Nanobody variants against the PpiC domain of SurA

The target is the PpiC domain of the chaperone SurA from Aromatoleum aromaticum.

Target sequence: GEEFELAHILIRVPEAATQQQMAGLVARAETAKQRLNSGDDFARVAASYSDAPDAMNGGALGWRSRDRLPPLFAEAVRELSPGSVSPVLRSSAGLHIVKLLD

Starting nanobody: QLQLVESGGGLVQAGGSLRLSCTASGRIALMGWFRQGPGKEREFVALIVWSGGSTYYADSVKGRFTISRDNAKNTLYLQMNSLKSEDTAVYYCAAINSLRGGGIVYFYWGKGTRVTVSS

Folding the sequences together gives this model.
């Protein structure tokens, strides 16, 4: 299958998040997205916003095959050009922004 | 699908007040305001959970701005008091129609309303 070089930002949402907690986390995720849209460096935004262990490495996920991506991520990445970022994506783990590197 | 129409922007002197409005054409789960000042990124201002009315504010506006809603009119408000020159921006109404489950979190955006705070 296809392989993608990806980077990612995770903003964790607790399983039992209240609606107010969720609103705050959505605001944080969208703020990160707006910084990226304005041209801020993805690695720098990931270091500031991402709760994932890879935040210290700029959110780098390395190369991933399409078959190893969750369906939501695979669908979002299909719509991306190299260098562009996904919409904010919601999963059980939280809120995600994914960048297609090349 | 979800249409958002802002109004209420204008020129105001520092220390003054303005009230922005945004009318939505459909179902809302979460609604709020972002702003973009000259030469700056668009930044978060305030959000309200449509059900229950819980609010969340950026630190830069806490105590000065109040977000509220009128369910019957499907309308969001931002009362802006003690305005400063750094509040000069295009203010964008934003909304999410559903927070259920997984999927893409789509913010719907208005066209914006300009607020200019003169010193």
């Amino acid at each position: 299958g296809e392989e993608f070089e990806l980077a990612h930002i995770l903003i964790r949402v607790p399983e039992a998040a209240t609606q107010q907690q969720m609103a705050g986390l959505v605001a944080r995720a969208e703020t990160a997205k707006q910084r990226l849209n304005s041209g801020d460096d993805f690695a720098r935004v990931a270091a500031s916003y991402s709760d994932a262990p890879d935040a210290m490495n700029g959110g780098a996920l390395g190369w991933r095959s399409r078959d190893r991506l969750p369906p939501l991520f695979a669908e979002a990445v299909r719509e991306l050009s190299p260098g562009s970022v996904s919409p904010v994506l919601r999963s059980s783990a939280g809120l995600h922004i994914v960048k297609l590197l090349d | 699908q979800l249409q958002l129409v802002e109004s209420g922007g204008g020129l105001v002197q520092a220390g003054g007040s303005l009230r922005l409005s945004c009318t939505a054409s459909g179902r809302i789960a979460l609604m709020g305001w972002f702003r973009q000042g000259p030469g700056k990124e668009r930044e978060f201002v305030a959000l309200i959970v449509w059900s229950g009315g819980s609010t969340y504010y950026a630190d830069s506006v806490k105590g000065r701005f109040t977000i509220s809603r009128d369910n019957a009119k499907n309308t969001l408000y931002l009362q802006m008091n003690s305005l400063k020159s750094e509040d000069t921006a295009v203010y964008y109404c934003a909304a999410i129609n559903s927070l259920r489950g997984g999927g893409i979190v789509y913010f719907y955006w208005g066209k914006g309303t300009r607020v200019t705070v003169s010193s």

The site combines a target helix, running from about Q19 to S38, with a neighbouring stretch of strand and loop from P87 to S92. Numbering is sequential along each chain and follows no antibody scheme. Every structure and outcome here is computed, and none has been tested by experiment.

Each variant is built from the best design so far, the incumbent, and its changes carry forward only if it does better.

We begin with S51Y, I104L and V105L. Binder S51 grazes target Q19, while in CDR3, the third binding loop, I104 rests on target P87 and V105 pairs backbones with target V88. Is this trio bad news for predicted binding?

Prediction: neither good nor bad, so the incumbent stays. L104 moves to target L72 and L89, L105 still touches target V88 but loses its hydrogen bond, and binder Y51, F44 and F107 lack steady contacts. Gains and losses may cancel.

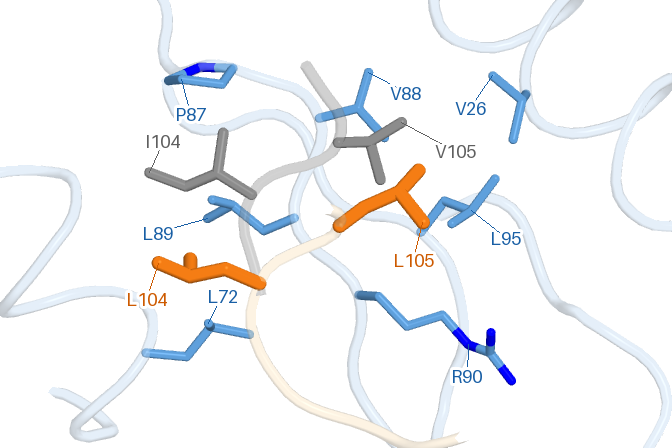
I104L and V105L near target L72 and P87 to R90, with old side chains gray, new ones orange and target residues blue. Throughout, dashed lines are the polar contacts of just the one model drawn; the discussion ignores those that don't recur across predictions.

Binder V49 lies against target Q19 at the start of the helix. Is V49T expected to bind more strongly or more weakly than the incumbent?

Prediction: more weakly. No reliable pose emerges. Threonine is about the size of valine, so the cost may come from putting a hydroxyl where a methyl packed.

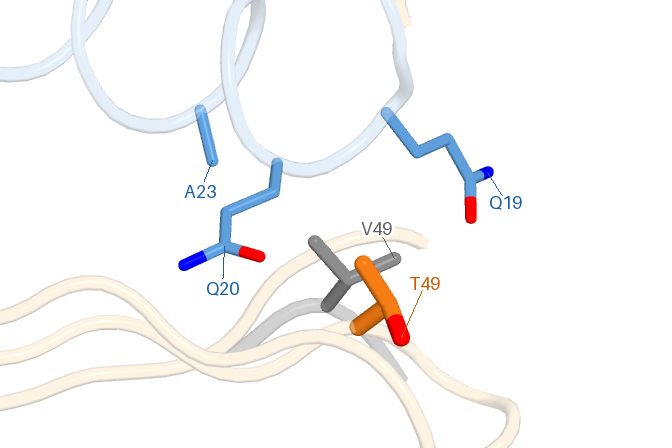
V49T beside target Q19, Q20 and A23.

Binder L47 rests on target A27, I96 brushes target V26, and G103 makes a backbone hydrogen bond with target R90. What are L47E, I96V and G103D together likely to do to binding?

Prediction: likely diminish it. The binder's placement becomes uncertain. Either new charge could be costly to bury, but the changes cannot be separated.

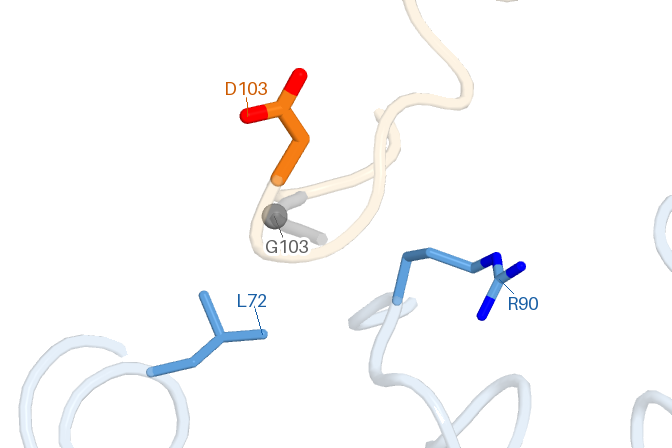
G103D with target L72 and R90.

Now take G103V alone, at the glycine that pairs with target R90. May I ask whether this is bad news for modelled binding?

Prediction: yes, it is. Again there is no dependable pose. A branched side chain may not fit where the two backbones meet.

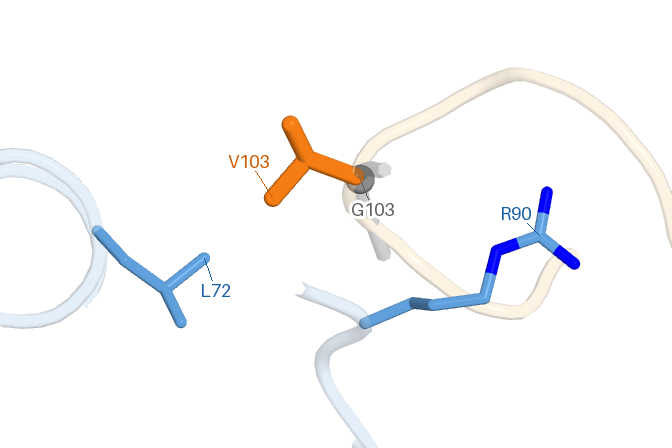
G103V with target L72 and R90.

S51N, G103D and V105I alter the residues that meet target Q19, R90 and V88, respectively. Should we expect a stronger or a weaker binder?

Prediction: weaker. There are no trustworthy contacts to inspect, though losing G103 is a plausible cause, given the valine result.

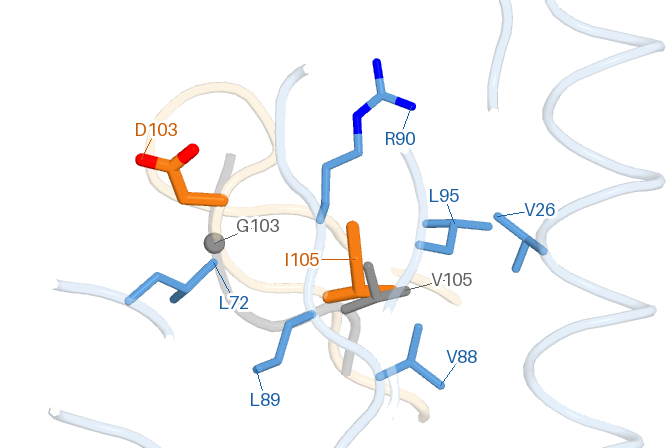
V105I and G103D, laid onto the earlier design's pose, near target V26, V88 and R90.

Binder G102 only skims target R90. What is G102D likely to do to binding?

Prediction: likely enhance it, and this variant becomes the incumbent. D102 settles against target R90 and S91. A negative side chain probably suits the nearby arginine, and replacing glycine may also steady the loop.

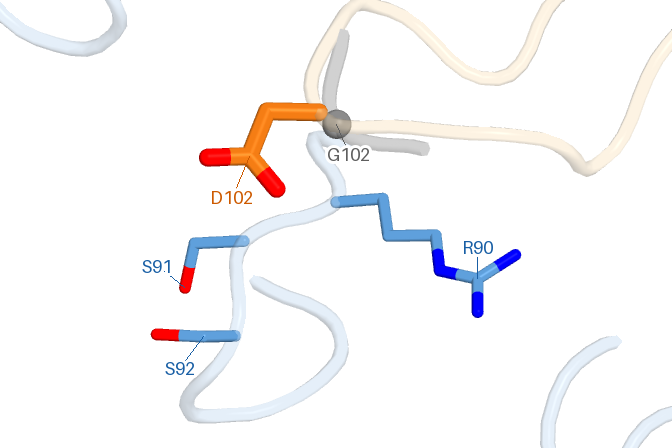
G102D beside target R90, S91 and S92.

Its neighbour G101 also makes only glancing contact with target R90. Would a second aspartate, G101D, be bad news for predicted binding?

Prediction: no, it is good news, and D101 is kept. It only brushes target R90 and S91. Binder R100 takes over from L99 in making a backbone hydrogen bond to target R90, and D102 leaves target S91. These contacts explain little, though attraction to the arginine may help.

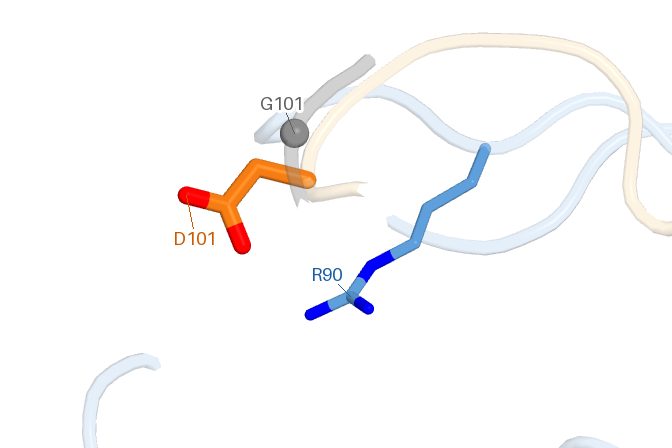
G101D beside target R90.

Binder F107 lays its ring on target V26 and E30. Is F107N a stronger or weaker binder than the incumbent in the model?

Prediction: far weaker. N107 finds no lasting contact and the pose shifts. Binder F44, L47 and Y56 gain helix contacts, but E41 loses its salt bridge to target R35 and R42 leaves target Q34. A small polar amide presumably cannot replace the broad ring.

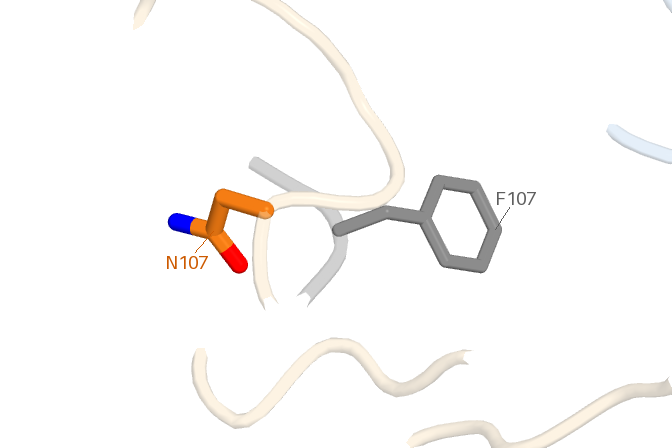
F107N, with the old binder laid onto the new pose and no target residue near enough to draw.

Binder L30 sits on target A23 and V26, S51 grazes target Q19, and R100 has a backbone hydrogen bond to target R90. What are L30W, S51E and R100Y likely to do to binding?

Prediction: likely diminish it greatly. No convincing pose is found. Tryptophan may be too bulky against the helix, although it is not tested alone.

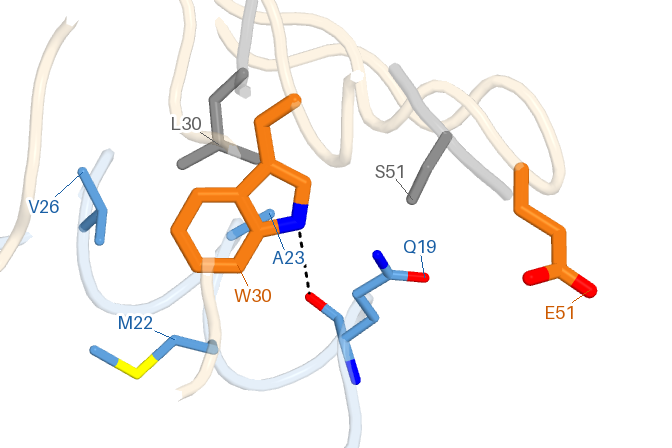
L30W and S51E near target Q19, M22, A23 and V26.

Consider L47M, S51Y and Y56T. Binder L47 touches target A27, S51 skims target Q19, and Y56 covers target G24 and A27. Is this bad news for computed binding?

Prediction: neither good nor bad, and the incumbent stands. M47 lightly touches target A23 and A27, T56 still meets target G24, and Y51 has no steady partner. This patch seems fairly tolerant.

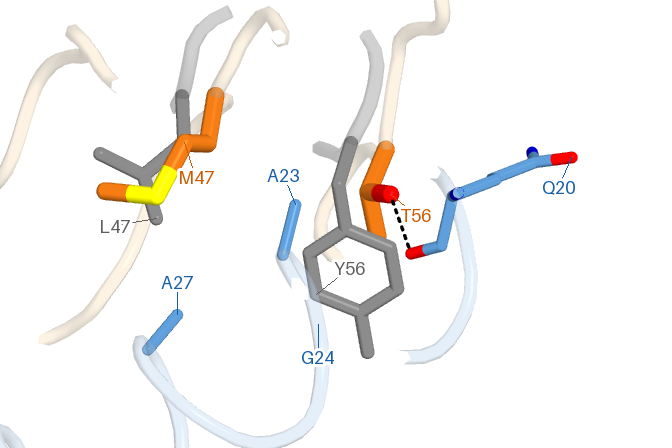
Y56T and L47M facing target Q20, A23, G24 and A27.

I96V, R100D and V105L change a residue that brushes target V26 and two with backbone hydrogen bonds to target R90 and V88. Do you expect stronger or weaker binding?

Prediction: much weaker. L105 keeps its bond and reaches target V26, but V96 loses contact and D100 merely grazes target R90. The pose shifts, and despite gains at binder V49, L99 and D102, the links to target R35 and Q34 break. No single change can be blamed.

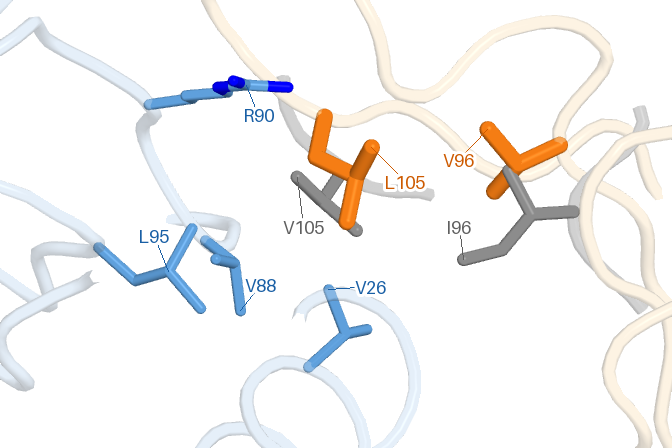
V105L and I96V near target V26, V88, R90 and L95.

Return to binder G103 and its backbone pairing with target R90. What is G103R likely to do to binding?

Prediction: likely diminish it sharply. The pairing survives and binder D102 adds another, but R100 loses its bond to target R90 and E41 its salt bridge to target R35. Crowding is a plausible cause, perhaps worsened by placing two arginines together.

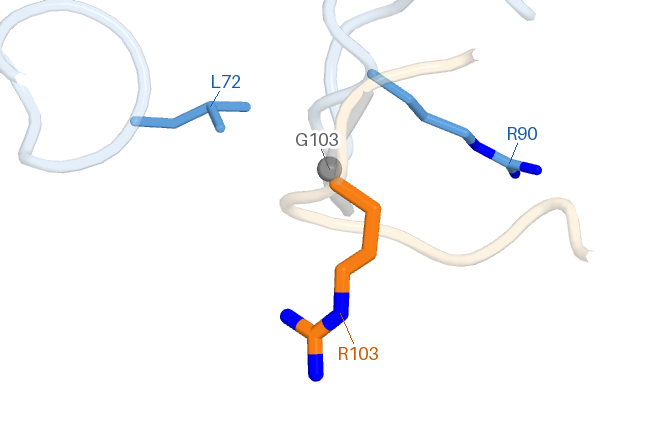
G103R with target L72 and R90.

Binder Y56 lies over target G24 and A27, L99 rests on target M22, and D102 now just brushes target R90. Are Y56L, L99I and D102P bad news for predicted binding?

Prediction: no, good news, and all three join the incumbent. The new residues touch the target only lightly. However, binder D101 now presses against target R90 and hydrogen bonds to the backbone of target S92, and V105 reaches target V26, while R100 gives up its hydrogen bond. Proline may hold the loop in a useful shape, but its share is not isolated.

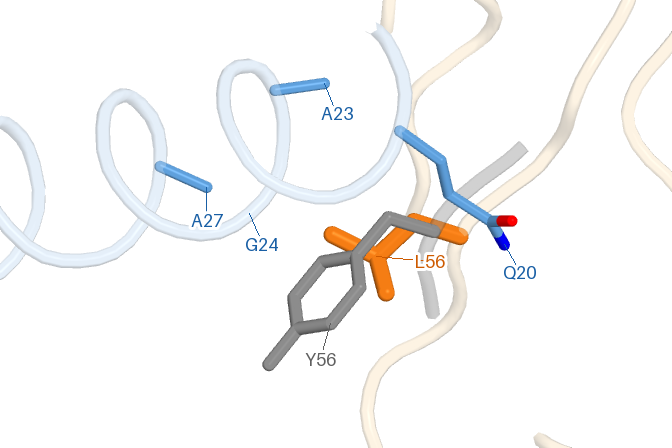
Y56L facing target Q20, A23, G24 and A27.

Binder D101 now forms a salt bridge with target R90, touches target S91 and bonds to target S92. Would D101P be modelled as a stronger or weaker binder?

Prediction: weaker. P101 still lies against target R90 and S91, and binder E41 gains a hydrogen bond to target S38. Proline, though, makes neither of the aspartate's polar links, which probably explains the decline.

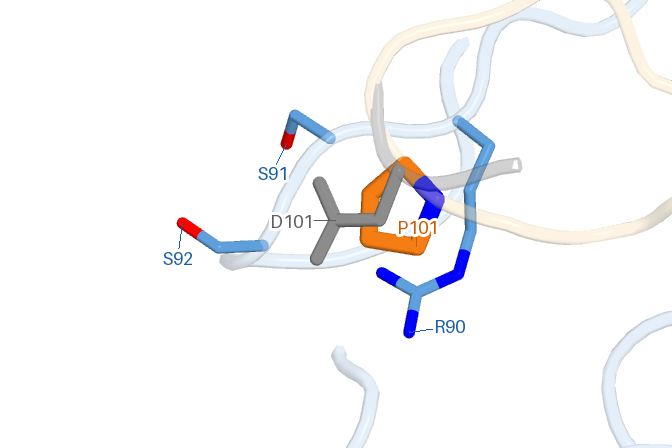
D101P beside target R90, S91 and S92.

G103A adds just a methyl group to the residue paired with target R90. What is that likely to do to binding?

Prediction: likely diminish it. The backbone bond holds and binder I99 gains contact with target R90, but D101 loses its salt bridge. Even a small side chain seems to disturb the loop, suggesting either tight space or a backbone shape that favors glycine.

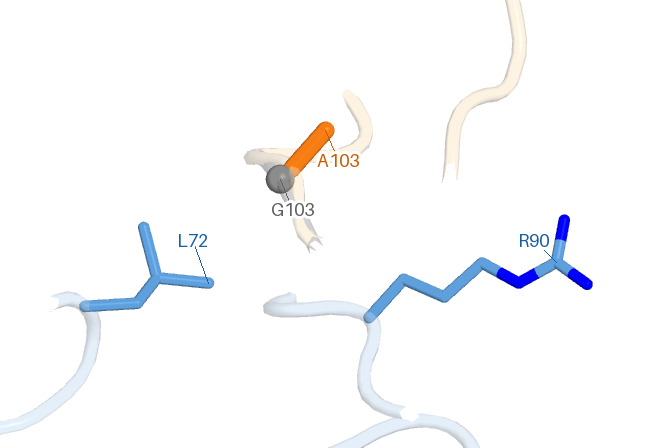
G103A with target L72 and R90.

Binder I96 and R100 lightly touch target V26 and R90, respectively, and G103 pairs with that same arginine. Would I96N, R100A and G103I be bad news for expected binding?

Prediction: yes, very bad news. I103 keeps the backbone bond, but N96 and A100 have no steady contacts. Binder R42 and W109 gain hydrogen bonds to the helix, yet L47 leaves target A27 and D101 again loses its salt bridge. This fits the other replacements of G103, though all three changes may contribute.

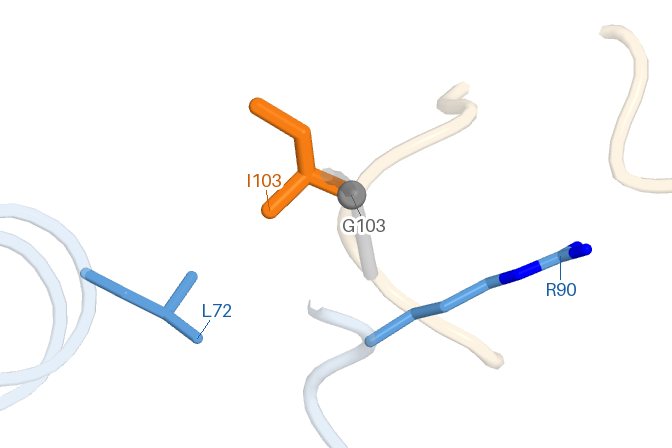
G103I with target L72 and R90.

The best design overall carries Y56L, L99I, G101D and D102P. It is predicted to bind far better than the start, with a confidently modelled interface.

Final nanobody: QLQLVESGGGLVQAGGSLRLSCTASGRIALMGWFRQGPGKEREFVALIVWSGGSTLYADSVKGRFTISRDNAKNTLYLQMNSLKSEDTAVYYCAAINSIRDPGIVYFYWGKGTRVTVSS

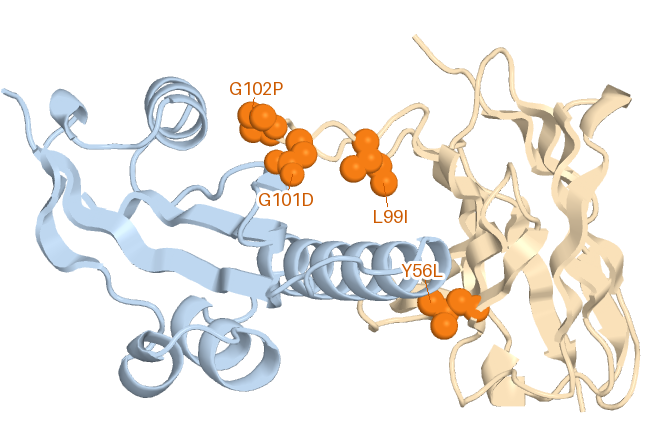
The whole final complex, with the target pale blue, the binder pale orange and side chains that differ from the start as orange spheres.

So what does this target want? Along its helix, the predictions favor nonpolar and aromatic side chains: binder L30, F44 and L47 over target A23, V26 and A27, binder V49 against target Q19, and binder F34, F107 and W109 around target E30. Binder E41 adds a salt bridge to target R35, which several of the poorest variants lose.

Along the strand, they favor backbone pairing from binder G103 and V105 to target R90 and V88, with an aspartate at binder position 101 to engage target R90 and S92. Binder position 102 does well with aspartate or, alongside other changes, proline, and positions 51 and 56 appear permissive. The predictions argue against making binder V49 or F107 polar, giving up the carboxylate of D101, or adding a side chain at G103.